A phenylalanine, the only aromatic residue of the binding site, lies among leucines and methionines on the strands of the target, a dirigent protein from flowering plants (Mesangiospermae). Charged side chains and several loops complete the surface, which faces a helical minibinder of 87 residues. All structures here are computed, and every rise or fall in binding is a prediction that no measurement has confirmed.

Target sequence: MAPFKTSFTILAAFFSLTFLTTIKSETLFARELSAPDQFGLKTEKMTHLRFYLHDIVTAQHPTAVPVAQAATTNTSSTSFGLVLVIDDPLTVGPDLNSTLVGRAQGMFVMSSQSEVSLTMMMNLVFTEGAYKGSTLSVLAQNLVLKNPRELAIVGGTGVFRFARGYIQLRTHTINMTTLNAIVKYDAYALHY

Starting binder sequence: MSERRKRILRNLEKIFKDGGLLEHPSLKQVLIHALLNGPLDSQERFLEALYRQAEDPDQKRAIERALKKVREAMASGRDIKDILAED

Predicted complex (target, then binder):
Amino acid sequence: MAPFKTSFTILAAFFSLTFLTTIKSETLFARELSAPDQFGLKTEKMTHLRFYLHDIVTAQHPTAVPVAQAATTNTSSTSFGLVLVIDDPLTVGPDLNSTLVGRAQGMFVMSSQSEVSLTMMMNLVFTEGAYKGSTLSVLAQNLVLKNPRELAIVGGTGVFRFARGYIQLRTHTINMTTLNAIVKYDAYALHY
Amino acid sequence: MSERRKRILRNLEKIFKDGGLLEHPSLKQVLIHALLNGPLDSQERFLEALYRQAEDPDQKRAIERALKKVREAMASGRDIKDILAED
Repeated sequence: MAPFKTSFTILAAFFSLTFLTTIKSETLFARELSAPDQFGLKTEKMTHLRFYLHDIVTAQHPTAVPVAQAATTNTSSTSFGLVLVIDDPLTVGPDLNSTLVGRAQGMFVMSSQSEVSLTMMMNLVFTEGAYKGSTLSVLAQNLVLKNPRELAIVGGTGVFRFARGYIQLRTHTINMTTLNAIVKYDAYALHY
Repeated sequence: MSERRKRILRNLEKIFKDGGLLEHPSLKQVLIHALLNGPLDSQERFLEALYRQAEDPDQKRAIERALKKVREAMASGRDIKDILAED
């Protein structure tokens, strides 16, 4: 009786271990990581980026265009439902001929039925210099009547992985001949 | 773009210049869209909403100038674009 009882218990334990091992080997979707410092989360740093965004109305292909609206947008007191897409160059200085550093790519939406209010959803895509191939991600209310005005940085890629922070926007100047506009960006990114 | 549209945009710039409202890309595009589309009473209501939100006196004065143009169009039964193209 003892050999039979012991053999059954060993077989049950072996089956349970085999079952757990099989379950672990089939779990490929996700795993917890026990050492977050292997992803460079030890010491945060603050990076200040200054650049100038250009809205180019006179280009053959304008850098900002309305692309969608609700059936009621044109009768809304807030233009609710209007969607614009942007692809604006970013330069080191206010002159468009100064060094290109990237592009602001995304959209603005008129997102309030009661106020004239914009939501920005864009990436700051760096294409030149020390941050080439990295991005900062923006999801923010844009209080365009303020000068300066503040946008949230909600993420990033490359050297800006795990970034958070803010951007201060300050209107620079408008070209009186072309109606092109220039906005100064001061971005403060907290990242590793 | 056409010469008429260039004149319309130039005159919108004159109306809004002191307030800096056309110097921000997202607001500029929204202002142009709102003032060149839809009926005059919707254009008036948009400008009135913008006026209530503005805190800068220069912005308020610029919006008041635009309201004058829309109300001039309403009083004369004309399209705002025709009034903006005349100057």

Each candidate makes one mutation in the running best, which at first is the starting binder, and is compared with it.

## Candidate 1: V30F

What happens when V30F puts an aromatic ring in the binder's second helix? Predicted affinity decreases, and the starting binder remains the running best.

Val30 rests against the target's Met110. Phe30 cannot be placed reliably in the model, so its contacts are unknown. A reasonable inference is that this space suits a small hydrophobic side chain and has too little room for a ring.

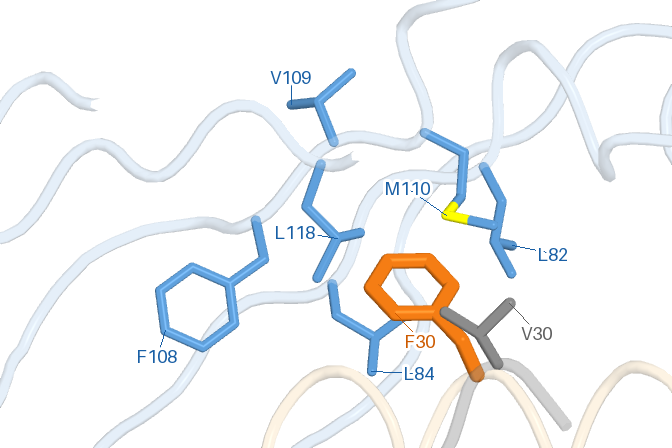
V30F is shown with the old side chain in gray, the new one in orange and target residues in blue, including Leu82, Phe108 and Met110. Here and below, any dashes link polar atoms that lie close in one sampled model; some don't hold up in repeat predictions, and the text doesn't count them.

## Candidate 2: E13G

How does the binder fare when E13G removes a side chain from its first helix? Computed binding goes up by a large margin, and this candidate becomes the running best.

Glu13 lies against the target's Met176 and Leu179, which Gly13 only grazes. New contacts appear elsewhere: the binder's Arg10 meets the target's Thr177, and the binder's Leu22 and Lys28 both settle against Leu179. Glycine usually costs a helix some stability, but removing a charged group from beside two hydrophobic residues may let this part of the target fit more closely.

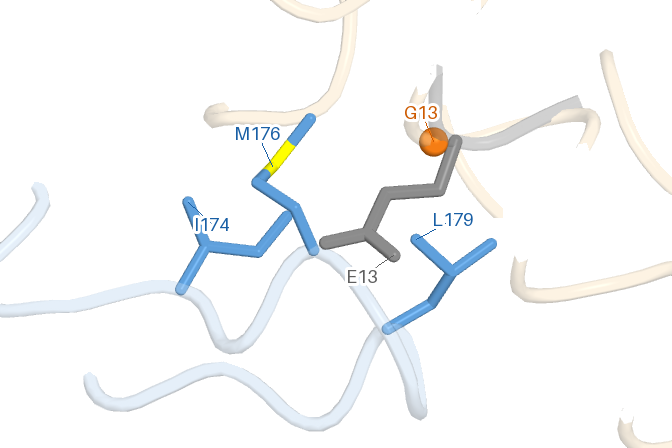
E13G is shown beside the target's Ile174, Met176 and Leu179.

## Candidate 3: L50F

What does L50F, a larger hydrophobic residue in the third helix, do to the design? It scores below the running best, so Leu50 stays.

Both leucine and phenylalanine touch the target's Val116 and Leu145. With the ring present, however, the binder's Gln59 loses its hydrogen bond to the backbone of Leu145. The extra bulk finds no new partner and may disturb the fit of its neighbor.

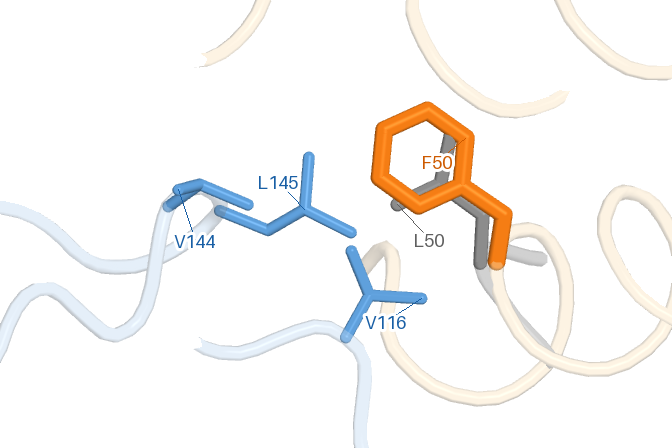
L50F appears with the target's Val116, Val144 and Leu145.

## Candidate 4: H24N

How does H24N, in the loop before the second helix, affect the prediction? The mutation is expected to enhance affinity and is carried forward.

His24 forms hydrogen bonds with the target's Asn142 and Arg149. Asn24 bonds instead to the backbone of the target's Val144, while staying in contact with Val144 and Arg149 as histidine does. The binder's Gln59 also comes to rest on the target's Leu145. A compact amide may fit the edge of this target loop better than a ring, which would suggest that the placement of a hydrogen bond matters as much as its presence.

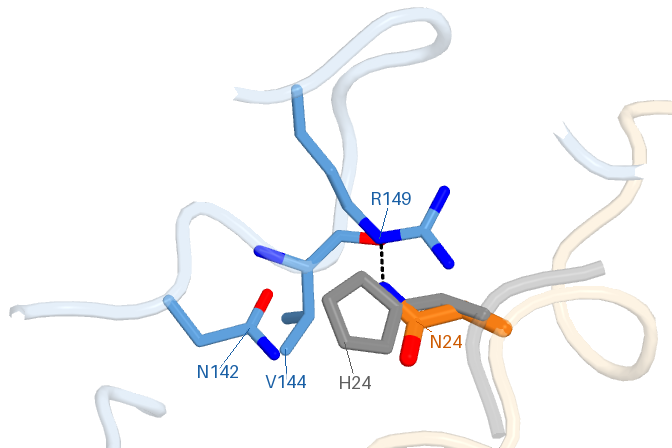
H24N is drawn among the target's Asn142, Val144 and Arg149.

## Candidate 5: K28I

What follows when K28I trades a positive charge in the second helix for a branched hydrocarbon? Computed binding goes down, and the running best keeps Lys28.

The lysine forms a salt bridge with the target's Asp55, donates a hydrogen bond to the backbone of the target's Leu179 and lies along that same leucine. Ile28 keeps only the nonpolar contact. The binder's Leu22 gains a contact with the target's Met176, but this apparently does not make up for the lost polar interactions.

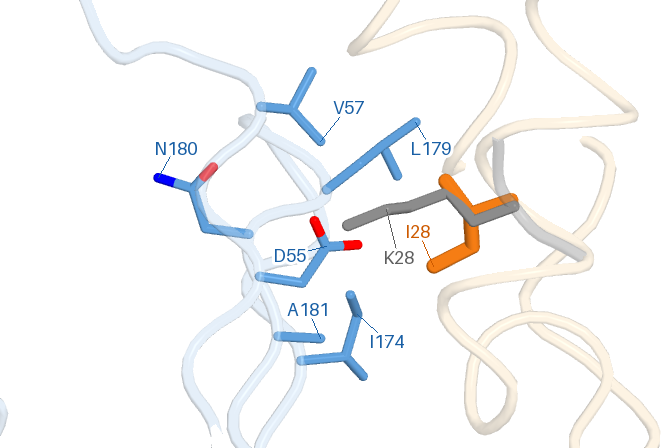
K28I is shown with nearby target residues, including Asp55, Val57 and Leu179.

## Candidate 6: P25V

Where does P25V, at the start of the second helix, leave the design? It scores above the running best and takes its place.

Pro25 and Val25 touch the same target residues, Asp55 and Val183, and the binder's Gln59 no longer rests on the target's Leu145. These contacts do not explain the gain. Valine may fill the space differently or relax the local backbone, though that is conjecture.

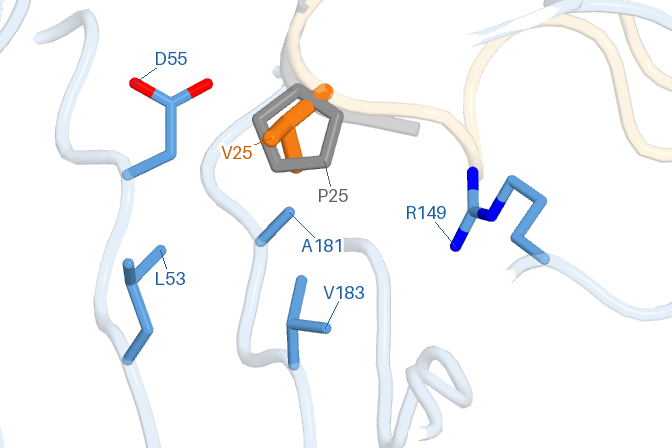
P25V is seen against target residues that include Leu53, Asp55 and Val183.

## Candidate 7: S26P

What is the effect of S26P, one position further along the helix? Predicted affinity increases, and the mutation joins the running best.

Ser26 touches the target's Phe108 and Leu118, and Pro26 keeps both while also reaching Met120 and Asn142. A nonpolar ring plausibly suits this mostly hydrophobic patch better than a hydroxyl, and the first turn of a helix tolerates proline well.

Nearby, the binder's Glu23 gains a hydrogen bond to the target's Asn147 and a contact with Ile174, and the binder's Asn24 bonds to the backbone of the target's Leu143. The binder's Val30 loses touch with Phe108. Some of the benefit may therefore come from how the preceding loop is seated.

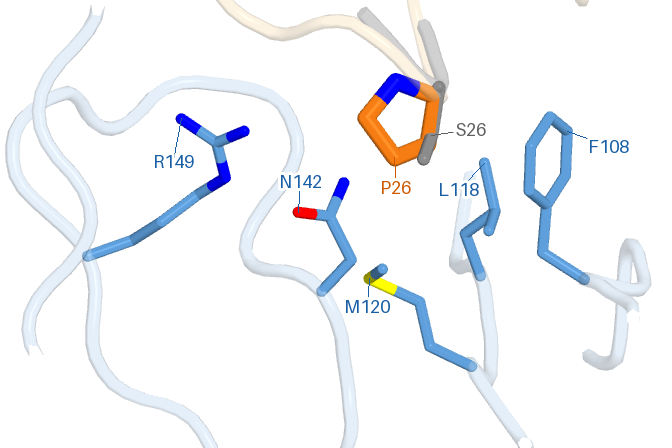
S26P is shown with the target's Phe108, Leu118, Met120, Asn142 and Arg149.

## Candidate 8: E23Y

How does the design respond to E23Y, which places an aromatic residue in the loop before the second helix? Computed binding stays about level, so Glu23 is retained.

Glu23 forms a hydrogen bond with the target's Asn147, leans on Thr171 and Ile174, and bonds to Thr171 through its own backbone. Tyr23 preserves this pattern, except that it simply touches Asn147. The binder's Val25 and Ala54 gain contacts with the target's Val183 and Leu145, respectively, while its Asn24 loses the bond to the target's Val144 backbone. The gains and losses may cancel.

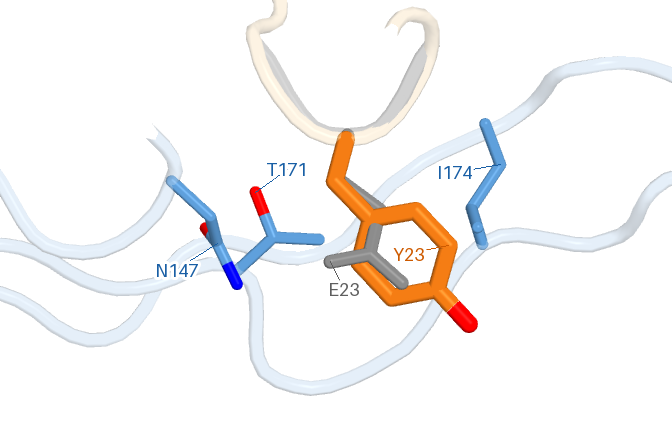
E23Y appears beside the target's Asn147, Thr171 and Ile174.

## Candidate 9: E23K

What if E23K reverses the charge at the same position? Predicted affinity is essentially unchanged, and the running best stands.

Lys23 gives up the hydrogen bond to the target's Asn147 but keeps the backbone bond to Thr171 and the contacts with Thr171 and Ile174. This suggests that neither the sign of the charge nor the bond to Asn147 contributes much.

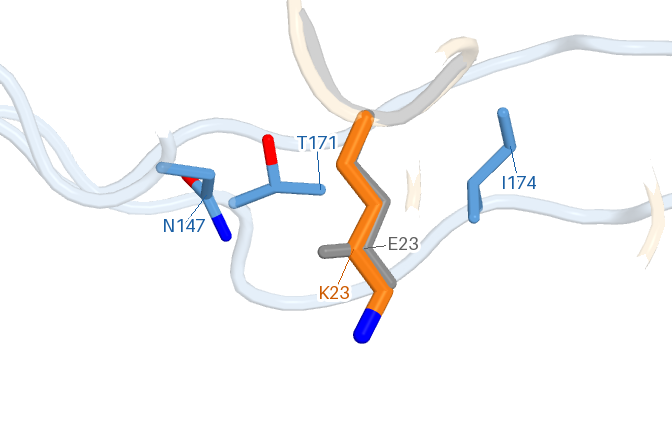
E23K is drawn with the target's Asn147, Thr171 and Ile174.

## Candidate 10: E23H

How does E23H, with its small polar ring, compare? It scores about the same as the running best and is not adopted.

Like tyrosine, His23 touches the target's Asn147 without the hydrogen bond that glutamate makes. It still lies against Thr171 and Ile174, and its backbone still bonds to Thr171. That bond needs no particular side chain, which may account for the tolerance.

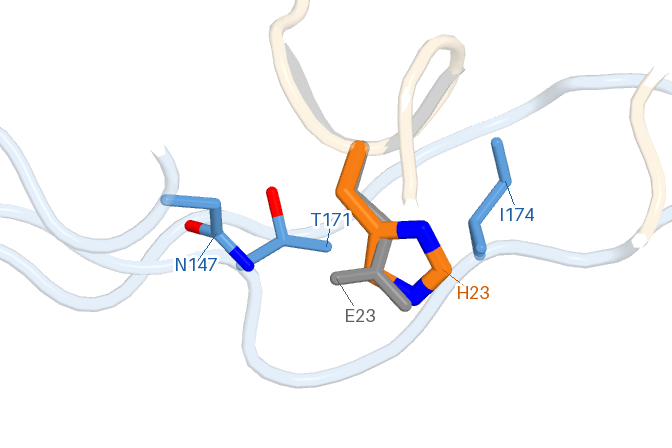
E23H is pictured next to the target's Asn147, Thr171 and Ile174.

## Candidate 11: E23R

What does the long, basic side chain of E23R bring? The mutation is predicted to be harmless but no help, and Glu23 remains.

Arg23 loses glutamate's contacts with the target's Asn147 and Ile174. It keeps those with Thr171 and adds a hydrogen bond to that residue's backbone. Every residue tried here both touches Thr171 and bonds to it through the binder's main chain, so the position of the loop seems to count for more than the side chain.

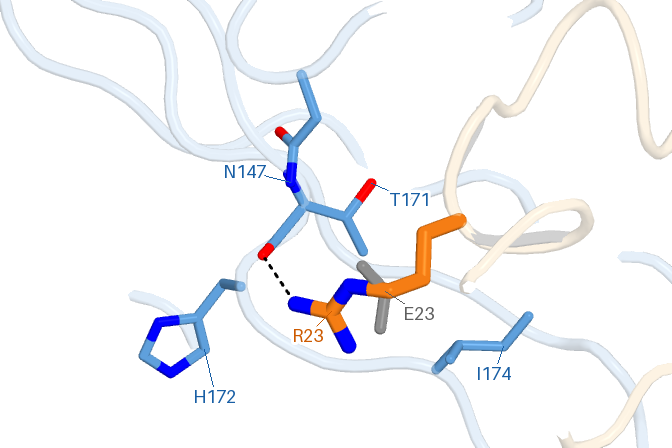
E23R is shown near the target's Asn147, Thr171, His172 and Ile174.

## Candidate 12: K6G

What comes of K6G, another glycine in the first helix? Computed binding hardly moves, and the mutation is left out.

Lys6 makes only glancing contact with the target's Thr177, as does Gly6. Unlike the glycine at position 13, this one brings no new contacts elsewhere. The lysine probably neither holds the target nor gets in its way.

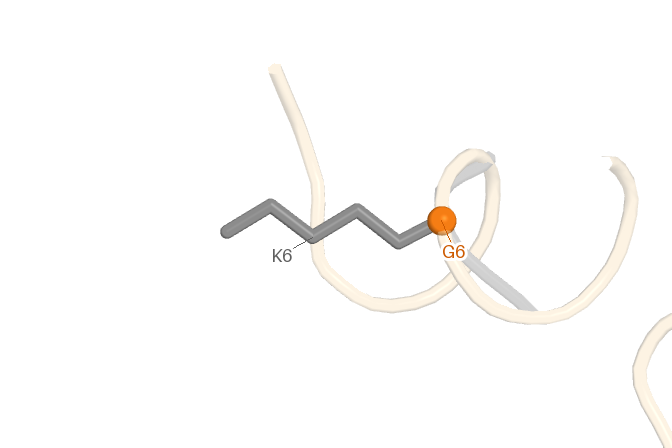
K6G is shown with no target residue close enough to be drawn.

## Candidate 13: M74K

Does M74K, which adds a charge to the fourth helix, alter the prediction? It is expected neither to enhance nor to reduce affinity, so the running best keeps Met74.

Neither methionine nor lysine has a lasting contact with the target from this position. A neutral result fits a residue that lies outside the interface.

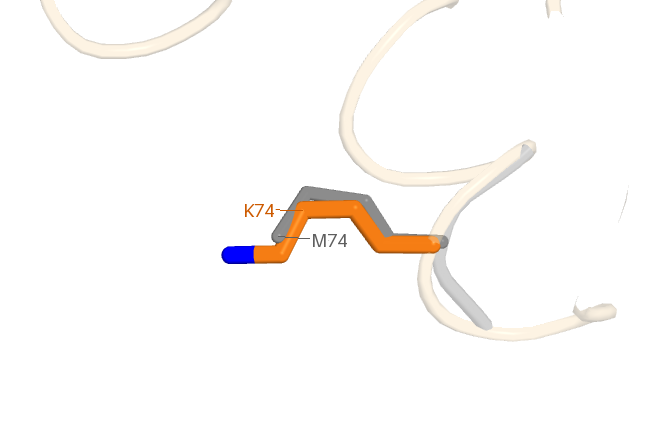
M74K appears without any target residue, as none is near enough to draw.

## Candidate 14: K17S

What happens when K17S shortens a side chain in the loop after the first helix? The candidate scores roughly level with the running best, and Lys17 stays.

In the starting binder, Lys17 rests on the target's Met176, but in the running best it only brushes that residue. Ser17 does the same, so there appears to be little to lose or gain in this exchange.

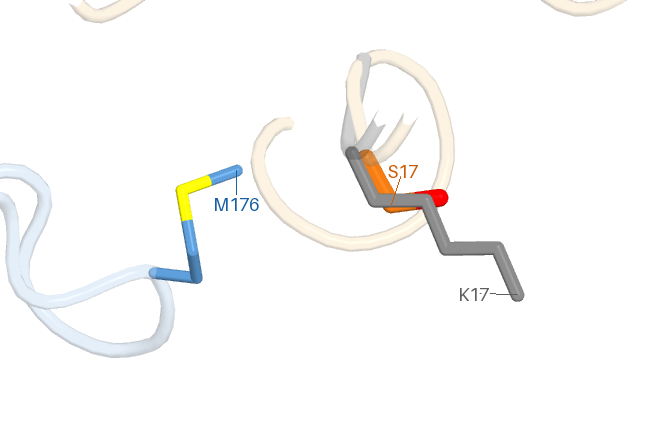
K17S is drawn beside the target's Met176.

## Candidate 15: Q29N

How does Q29N, a shorter amide in the second helix, turn out? Predicted affinity holds about steady, and Gln29 is kept.

Both residues form a hydrogen bond with the target's Asp55 and touch its Ala64. Asparagine has one methylene group fewer yet reaches the same partners, which probably explains the similar result.

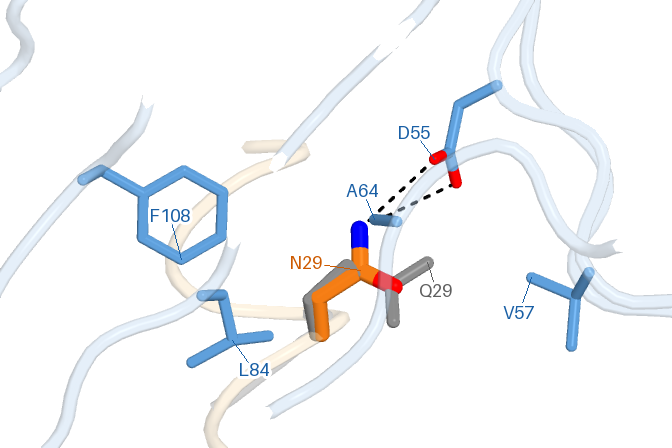
Q29N is shown among target residues including Asp55, Ala64 and Leu84.

## The overall best design

The best design carries E13G+H24N+P25V+S26P. It scores far above the starting binder, and its interface is modelled with confidence.

Its sequence: MSERRKRILRNLGKIFKDGGLLENVPLKQVLIHALLNGPLDSQERFLEALYRQAEDPDQKRAIERALKKVREAMASGRDIKDILAED

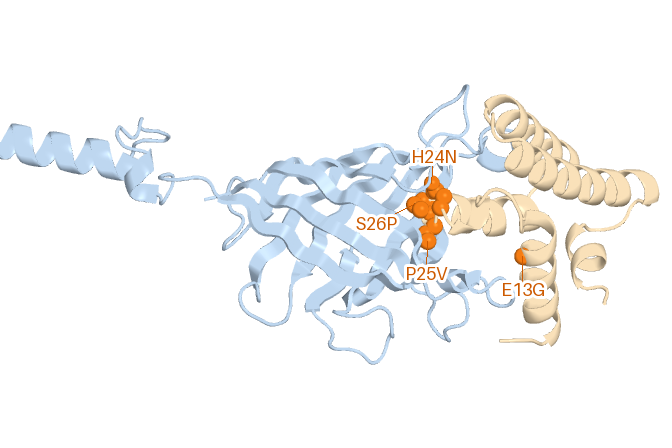
The whole final complex is shown with the target in pale blue, the binder in pale orange and the side chains that differ from the start as orange spheres.

## What this target wants from a binder

The predictions favor an interface centered on the binder's second helix and the loop before it. Position 24 does well with a compact amide that bonds to the target loop running from Asn142 to Lys146. Valine is preferred to proline at 25, and proline to serine at 26, over the target's Phe108, Leu118 and Met120. Lysine at 28 links the target's Asp55 and Leu179, and either amide at 29 also reaches Asp55.

On the flanks, the largest predicted gain comes from glycine at binder position 13, facing the target's Met176 and Leu179. Modest aliphatic side chains are favored at 30, against the target's Met110, and at 50, against its Val116 and Leu145. The binder's His33, Arg45, Phe46 and Gln53 also make contact, but no candidate tests them. Position 23 accepts varied side chains, and the mutations tried at 6, 17 and 74 make little difference.

The predictions argue against glutamate at binder position 13, phenylalanine at 30 or 50, and trading the salt bridge of Lys28 for a purely hydrophobic contact.